Interviewer: The target is a bacterial DUF2695 domain-containing protein, with this sequence: MPLSRELFFDLFDFLDVELEYQACQDDFLLTRTFLEEHNVDVETVRDFLEANGAYCDCEVLFNVAERFEE

The starting minibinder is: GPSSRDKLQVMVYVDESEPVEDIVFKVRRRGRTRTVTFKEFLEVVEGEPKDNIIINFQRKGESIKQYRDVEEFLKALLQ

Folding the sequences together gives this model.
Amino acid sequence: MPLSRELFFDLFDFLDVELEYQACQDDFLLTRTFLEEHNVDVETVRDFLEANGAYCDCEVLFNVAERFEE
Amino acid sequence: GPSSRDKLQVMVYVDESEPVEDIVFKVRRRGRTRTVTFKEFLEVVEGEPKDNIIINFQRKGESIKQYRDVEEFLKALLQ
Repeated sequence: MPLSRELFFDLFDFLDVELEYQACQDDFLLTRTFLEEHNVDVETVRDFLEANGAYCDCEVLFNVAERFEE
Repeated sequence: GPSSRDKLQVMVYVDESEPVEDIVFKVRRRGRTRTVTFKEFLEVVEGEPKDNIIINFQRKGESIKQYRDVEEFLKALLQ
């Protein structure tokens, strides 16, 4: 995994809040914003996100987060 | 606290011409995601306060649009 499990859950919590206030722009804008705040380049995470079915912030929240449910 | 009011987030993608009974909805609440049918989606949103629902809707080849009003979403879905 490119991030700790804890940091992934923090990302999902961030997206849960932010997508309430602004629509997904069919890109990783919000995910990039979160990762940059934690000194992570989105490019180090992109392959993992895409492998788990995410090509935008909505899909990170709905498809990637689903993989951590259990 | 964290359970006093939980938003219901929905993601739905439509590949153009499928009947509504073939459309897959993803519903997320309290950090849990479920895949539901159109009928199940309607049952879930019927039980929710109107201001607690966020729907992310995308048709193939179009931008994602966000709806907070279920009736407006249904108009967009069923046209």

Designer: All the structures and binding effects here come from computation, with no experimental measurement behind them.

Interviewer: The first round makes the binder substitution Arg68→Val. What happens?

Designer: Predicted binding is essentially unchanged. Arg68, in a loop, hydrogen-bonds to the backbone of the target's Glu20, whereas valine makes no lasting contact. That bond appears dispensable, but dropping it gains nothing, so the starting design remains the template for the next substitution.

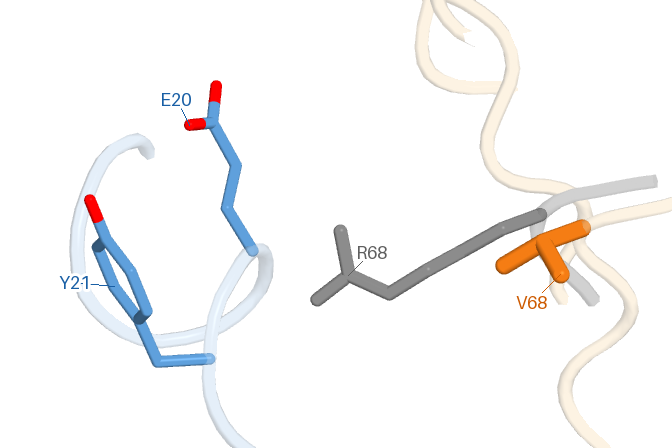
Arg68→Val beside the target's Glu20 and Tyr21, with the old side chain gray, the new one orange and target residues blue. The close-ups each come from a single predicted structure, whose polar contacts are dashed; only those that persist from model to model count as bonds in the text.

Interviewer: What about Ile64→Val?

Designer: That is a predicted loss. Ile64 sits in a loop and rests against the target's Cys24 and Cys58. The valine variant cannot be placed reliably on the target, so its contacts are unknown. Valine is one carbon smaller and may fill this nonpolar spot less well. Isoleucine stays.

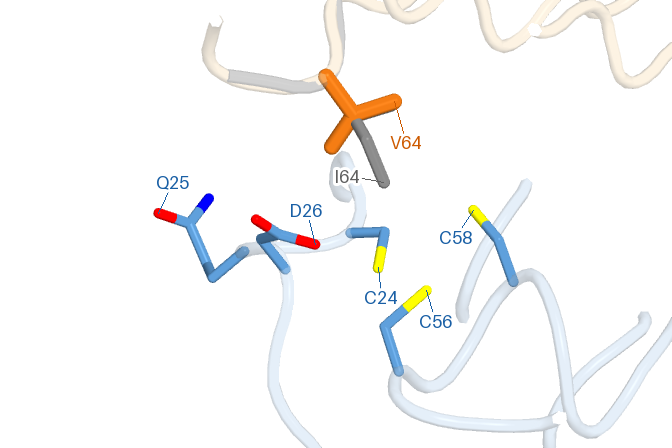
Ile64→Val, overlaid on the earlier pose, near the target's Cys24, Asp26, Cys56 and Cys58.

Interviewer: How does Arg28→Gln fare?

Designer: It is expected to hurt. From the second strand, Arg28 forms salt bridges with the target's Asp16 and Glu69 while lying against Leu61 and Phe62. Glutamine yields no dependable pose. Being shorter and uncharged, it presumably cannot do the same job, and it is not kept.

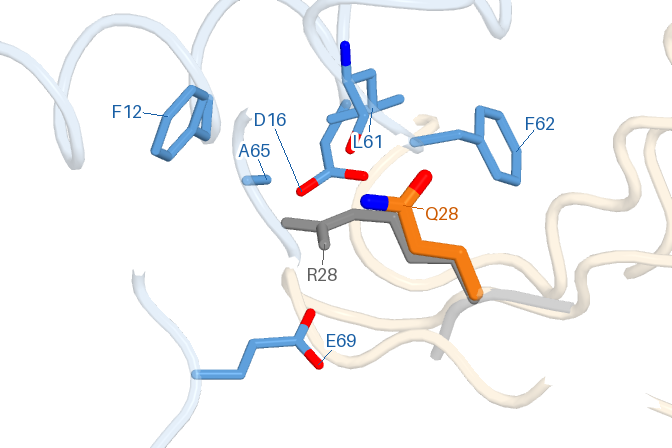
Arg28→Gln, overlaid on the earlier pose, with the target's Asp16, Leu61, Phe62 and Glu69.

Interviewer: And Arg28→Met?

Designer: The calculation disfavors this too. Methionine could in principle mimic the nonpolar stem of arginine against the target's Leu61 and Phe62, but it offers the acidic residues no charge. Its pose is uncertain, and I infer that a long, flexible chain alone is not enough. The template keeps arginine.

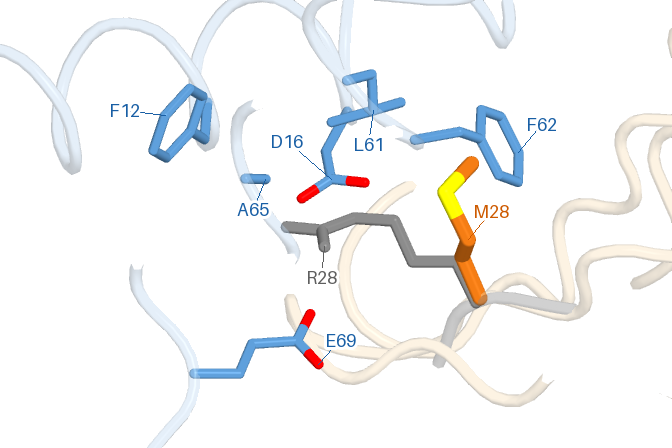
Arg28→Met, overlaid on the earlier pose, with the target's Asp16, Leu61, Phe62 and Glu69.

Interviewer: What does Gln58→Arg do?

Designer: It gives a predicted gain. The binder's Gln58, on the fourth strand, only grazes the target's Asp26. Arginine forms salt bridges with both Asp26 and Glu59, probably because it adds reach and a positive charge between these acidic side chains. This variant becomes the template.

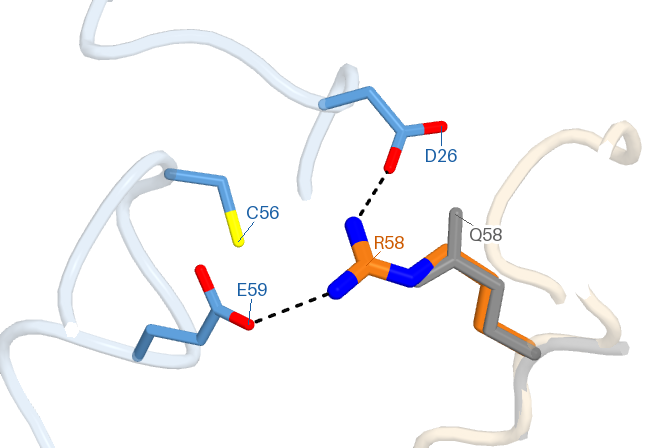
Gln58→Arg with the target's Asp26, Cys56 and Glu59.

Interviewer: Next comes Arg28→Glu. What is the result?

Designer: A large predicted loss, so it is dropped. No trustworthy pose emerges, but glutamate would put a negative charge where arginine pairs with the target's Asp16 and Glu69. Attraction probably turns into repulsion.

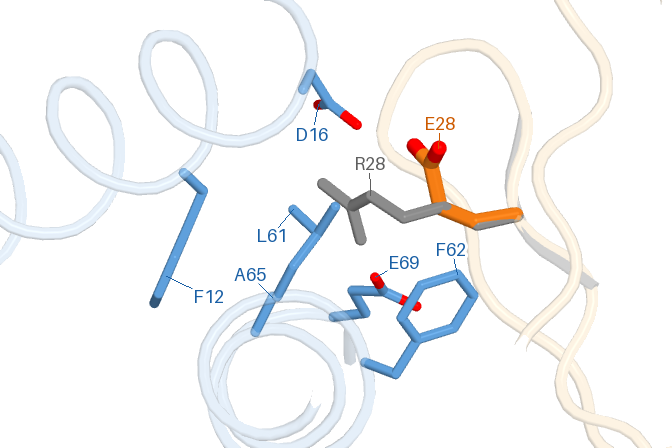
Arg28→Glu, overlaid on the earlier pose, with the target's Asp16, Leu61, Phe62 and Glu69.

Interviewer: And with Arg28→Phe?

Designer: Predicted binding is sharply reduced, and arginine stays. A ring might seem a good partner for the target's Leu61 and Phe62, but it is rigid and cannot form salt bridges. The placement is again unreliable. Taken together, the replacements suggest that this site needs positive charge on a long side chain.

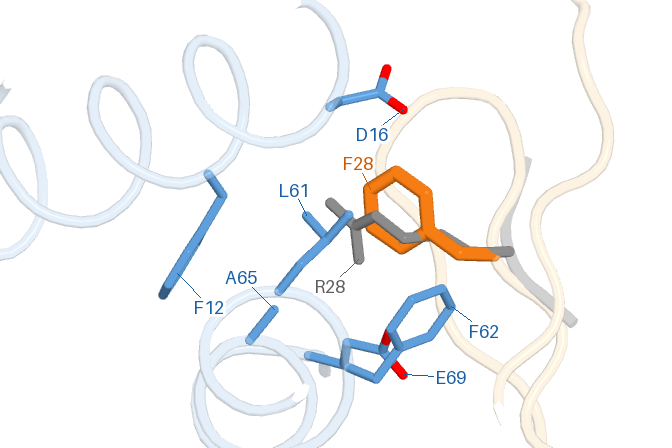
Arg28→Phe among the target's Asp16, Leu61, Phe62 and Glu69.

Interviewer: What follows from Glu62→Met in the binder?

Designer: It is predicted to be harmless, though no help either. With glutamate or methionine, this loop position only brushes the target's Asp26. Removing a negative charge near an acidic target sounds useful, but this one is probably too peripheral to matter. The template is unchanged.

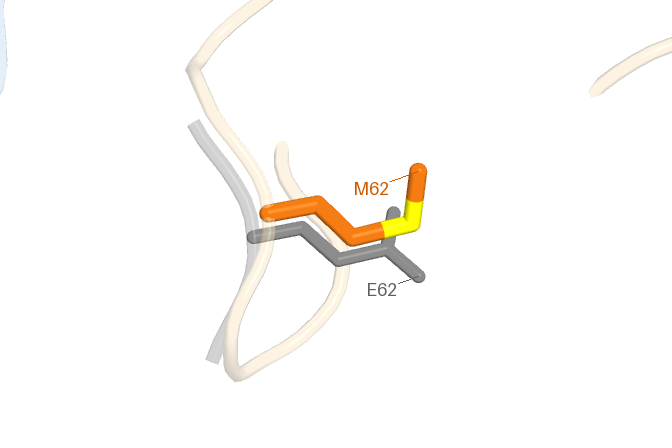
Glu62→Met, with no target residue close enough to be drawn.

Interviewer: How about Lys7→Arg?

Designer: Predicted binding stays about level. Lys7, in a loop, touches the target's Glu20 and forms a salt bridge with it. Arginine keeps the touch without the bridge. Hydrogen bonds from the binder's Gln9, Thr33 and Gln66 also drop out, so those particular contacts seem to have some slack. Lysine is retained.

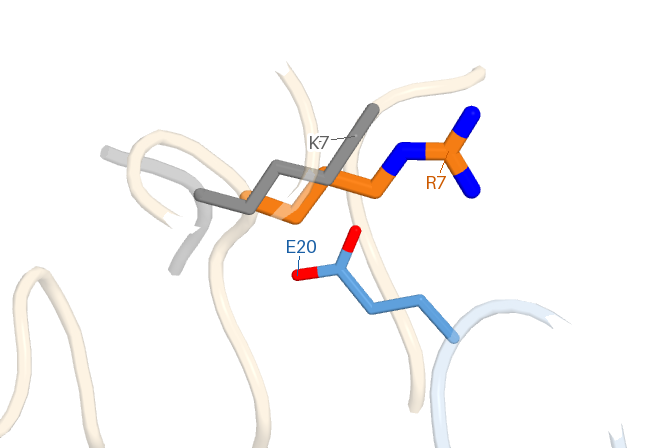
Lys7→Arg next to the target's Glu20.

Interviewer: What does the calculation make of Ile64→Leu?

Designer: It favors the substitution, and leucine joins the template. Isoleucine here contacts the target's Cys24, Asp26 and Cys58, with a backbone hydrogen bond to Asp26. Leucine preserves all that and also reaches the target's Cys56. It is the same size but branches farther from the backbone, which may suit this patch better, just as the shorter valine seems to suit it worse. The gain comes even though the binder's Gln9 and Thr33 lose hydrogen bonds to the target's Asp16 and Glu69, respectively.

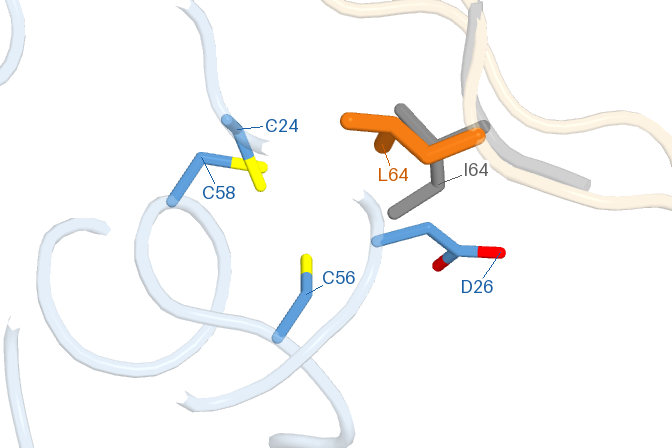
Ile64→Leu, with the old binder overlaid on the new pose, beside the target's Cys24, Asp26, Cys56 and Cys58.

Interviewer: And Arg58→Leu?

Designer: That is expected to hurt badly. The salt bridges to the target's Asp26 and Glu59 vanish, leaving leucine only a glancing contact with Glu59. The binder's Tyr13 also loses its hold on the target's Glu59 and Asn63, and contacts gained by the binder's Thr33 and Ile54 do not compensate. Since arginine outdoes both glutamine and leucine, its charge is the likely advantage. It stays.

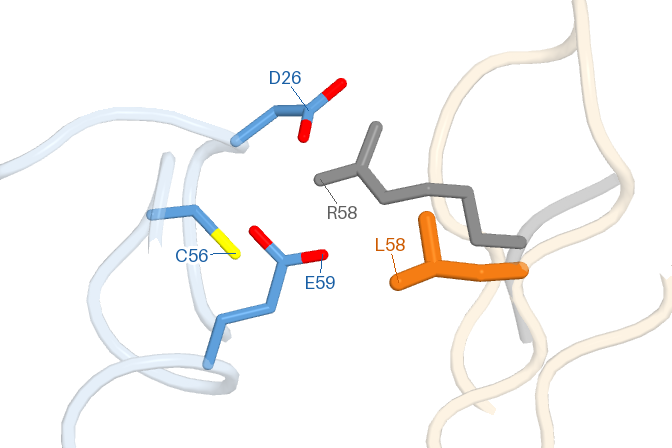
Arg58→Leu with the target's Asp26, Cys56 and Glu59.

Interviewer: Where does Met11→Ile lead?

Designer: To a large predicted loss. Met11, on the first strand, nestles against the target's Cys58, Glu59 and Phe62. With isoleucine the binder has no convincing pose. Both side chains are hydrophobic, so shape may be the issue: methionine is slender and flexible, while isoleucine is bulky close to the backbone. Methionine is kept.

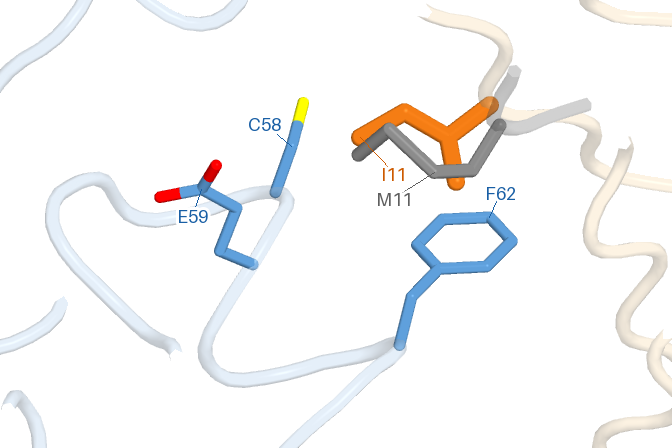
Met11→Ile facing the target's Cys58, Glu59 and Phe62.

Interviewer: What happens with Asn56→Glu?

Designer: The calculation strongly disfavors it, and the template stands. Asn56, on the fourth strand, sits against the target's Cys58, whereas glutamate merely skims Leu19, Cys24 and Cys58. A negative charge is probably unwelcome in this nonpolar spot on an acidic protein. Elsewhere, the binder's Tyr13 loses its contacts, while its Lys7 and Thr33 gain some.

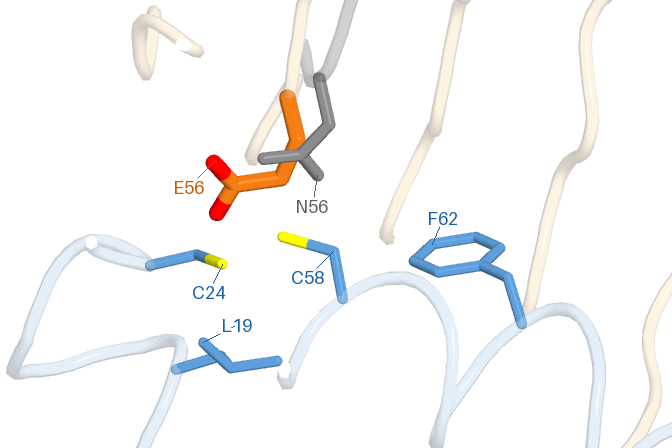
Asn56→Glu near the target's Leu19, Cys24, Cys58 and Phe62.

Interviewer: And Tyr13→Gln?

Designer: There is no real change in predicted binding, so tyrosine stays. From the first strand, Tyr13 hydrogen-bonds to the target's Glu59 and Asn63, while glutamine hardly reaches Glu59. New contacts from the binder's Thr33 and Ile54 may offset this, though its Gln9 and Leu64 give some up. Losing the tyrosine's bonds is therefore unlikely to explain the large losses with Arg58→Leu and Asn56→Glu by itself.

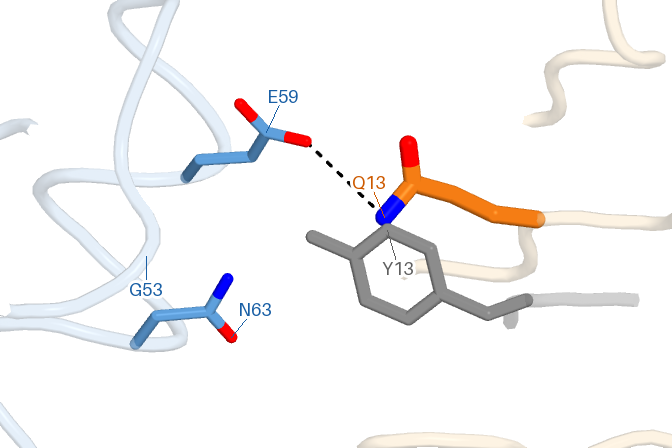
Tyr13→Gln with the target's Gly53, Glu59 and Asn63.

Interviewer: What about Asn56→Tyr?

Designer: It is predicted to be neutral and is not carried forward. Tyrosine keeps asparagine's contact with the target's Cys58 and adds Phe62. The binder's Lys7, Gln9 and Thr33 gain polar contacts, while its Leu64 no longer rests against the target's Asp26. The contacts do not explain why the additions bring no benefit. Still, a large ring is tolerated, which points to charge rather than size as glutamate's problem.

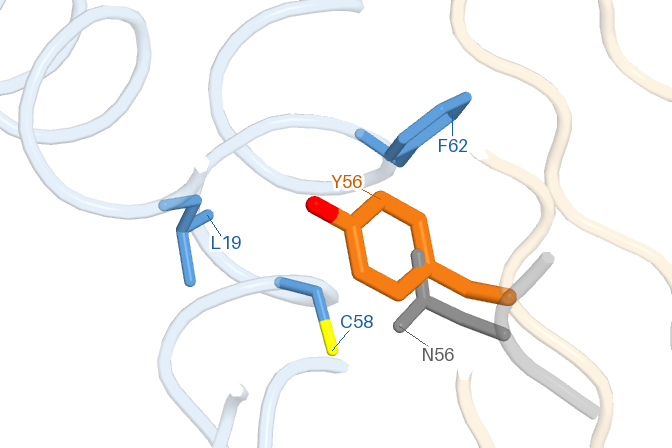
Asn56→Tyr near the target's Leu19, Cys58 and Phe62.

Interviewer: How does Gln9→Arg turn out?

Designer: Predicted binding is greatly improved, and this becomes the template. In the preceding template, Gln9 lies on the first strand against the target's Phe62. Arginine keeps that contact and adds a salt bridge to the target's Asp16, plausibly serving the ring with its stem and the acid with its tip.

The neighbors adjust as well. The binder's Arg28 gives up Asp16 and hydrogen-bonds to the backbone of the target's Leu61 and Phe62, and the binder's Lys7 bridges to the target's Glu20. The binder's Met11 and Tyr13 lose a little packing. The gain may reflect this whole rearrangement.

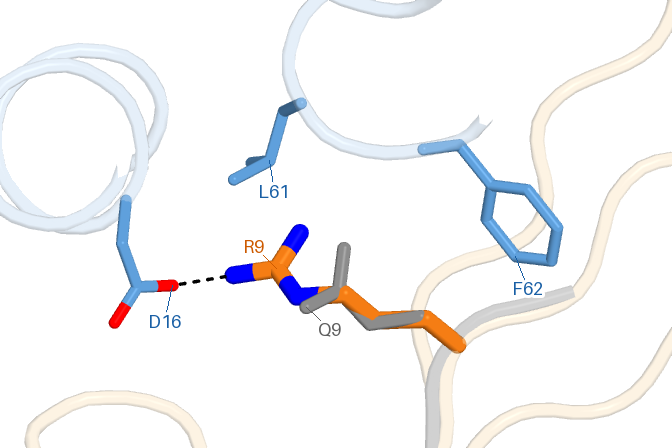
Gln9→Arg, with the old binder overlaid on the new pose, beside the target's Asp16, Leu61 and Phe62.

Interviewer: And Met11→Leu?

Designer: It is predicted to be very harmful, so methionine remains. Met11 now contacts the target's Glu59 and Phe62, but leucine holds only Phe62. The binder's Tyr13, Arg28 and Thr33 also lose contacts, and new ones from its Ser4 and Arg9 do not make up for them. With isoleucine also disfavored, the site seems to prefer methionine's unbranched reach.

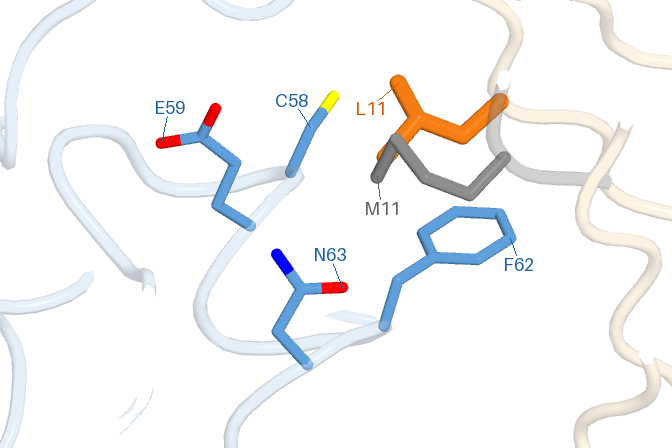
Met11→Leu with the target's Cys58, Glu59, Phe62 and Asn63.

Interviewer: Which design comes out best overall?

Designer: The one carrying Gln58→Arg, Ile64→Leu and Gln9→Arg. Its predicted binding is far better than that of the starting design, and its interface is modelled with confidence. Its sequence is: GPSSRDKLRVMVYVDESEPVEDIVFKVRRRGRTRTVTFKEFLEVVEGEPKDNIIINFRRKGESLKQYRDVEEFLKALLQ

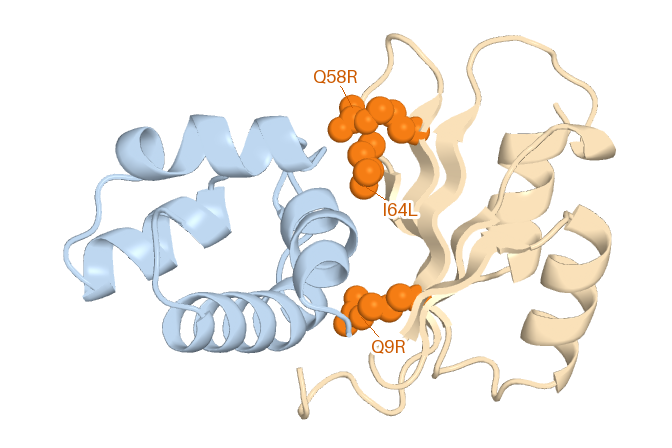
The whole final complex, with the target pale blue, the binder pale orange and side chains that differ from the start shown as orange spheres.

Interviewer: So what does this target want from a binder?

Designer: The predictions favor long, positively charged side chains around well-fitted hydrophobic ones. On the binder, Arg9 pairs with the target's Asp16, and Arg58 with the target's Asp26 and Glu59. The binder's Arg28 is preferred over every replacement tried, all tested before Arg9 arrives, and it ends up bonding to the backbone of the target's Leu61 and Phe62.

At the hydrophobic positions, shape appears decisive. Binder position 11 favors unbranched methionine against the target's Glu59 and Phe62. Position 64 favors leucine over isoleucine, and isoleucine over valine, beside the target's cysteines. Binder positions 7, 13, 62 and 68 each tolerate the substitution tried, and position 56 accepts asparagine or tyrosine.

The calculations advise against glutamate at binder positions 28 and 56, uncharged residues at 28 and 58, branched side chains at 11 and a smaller one at 64.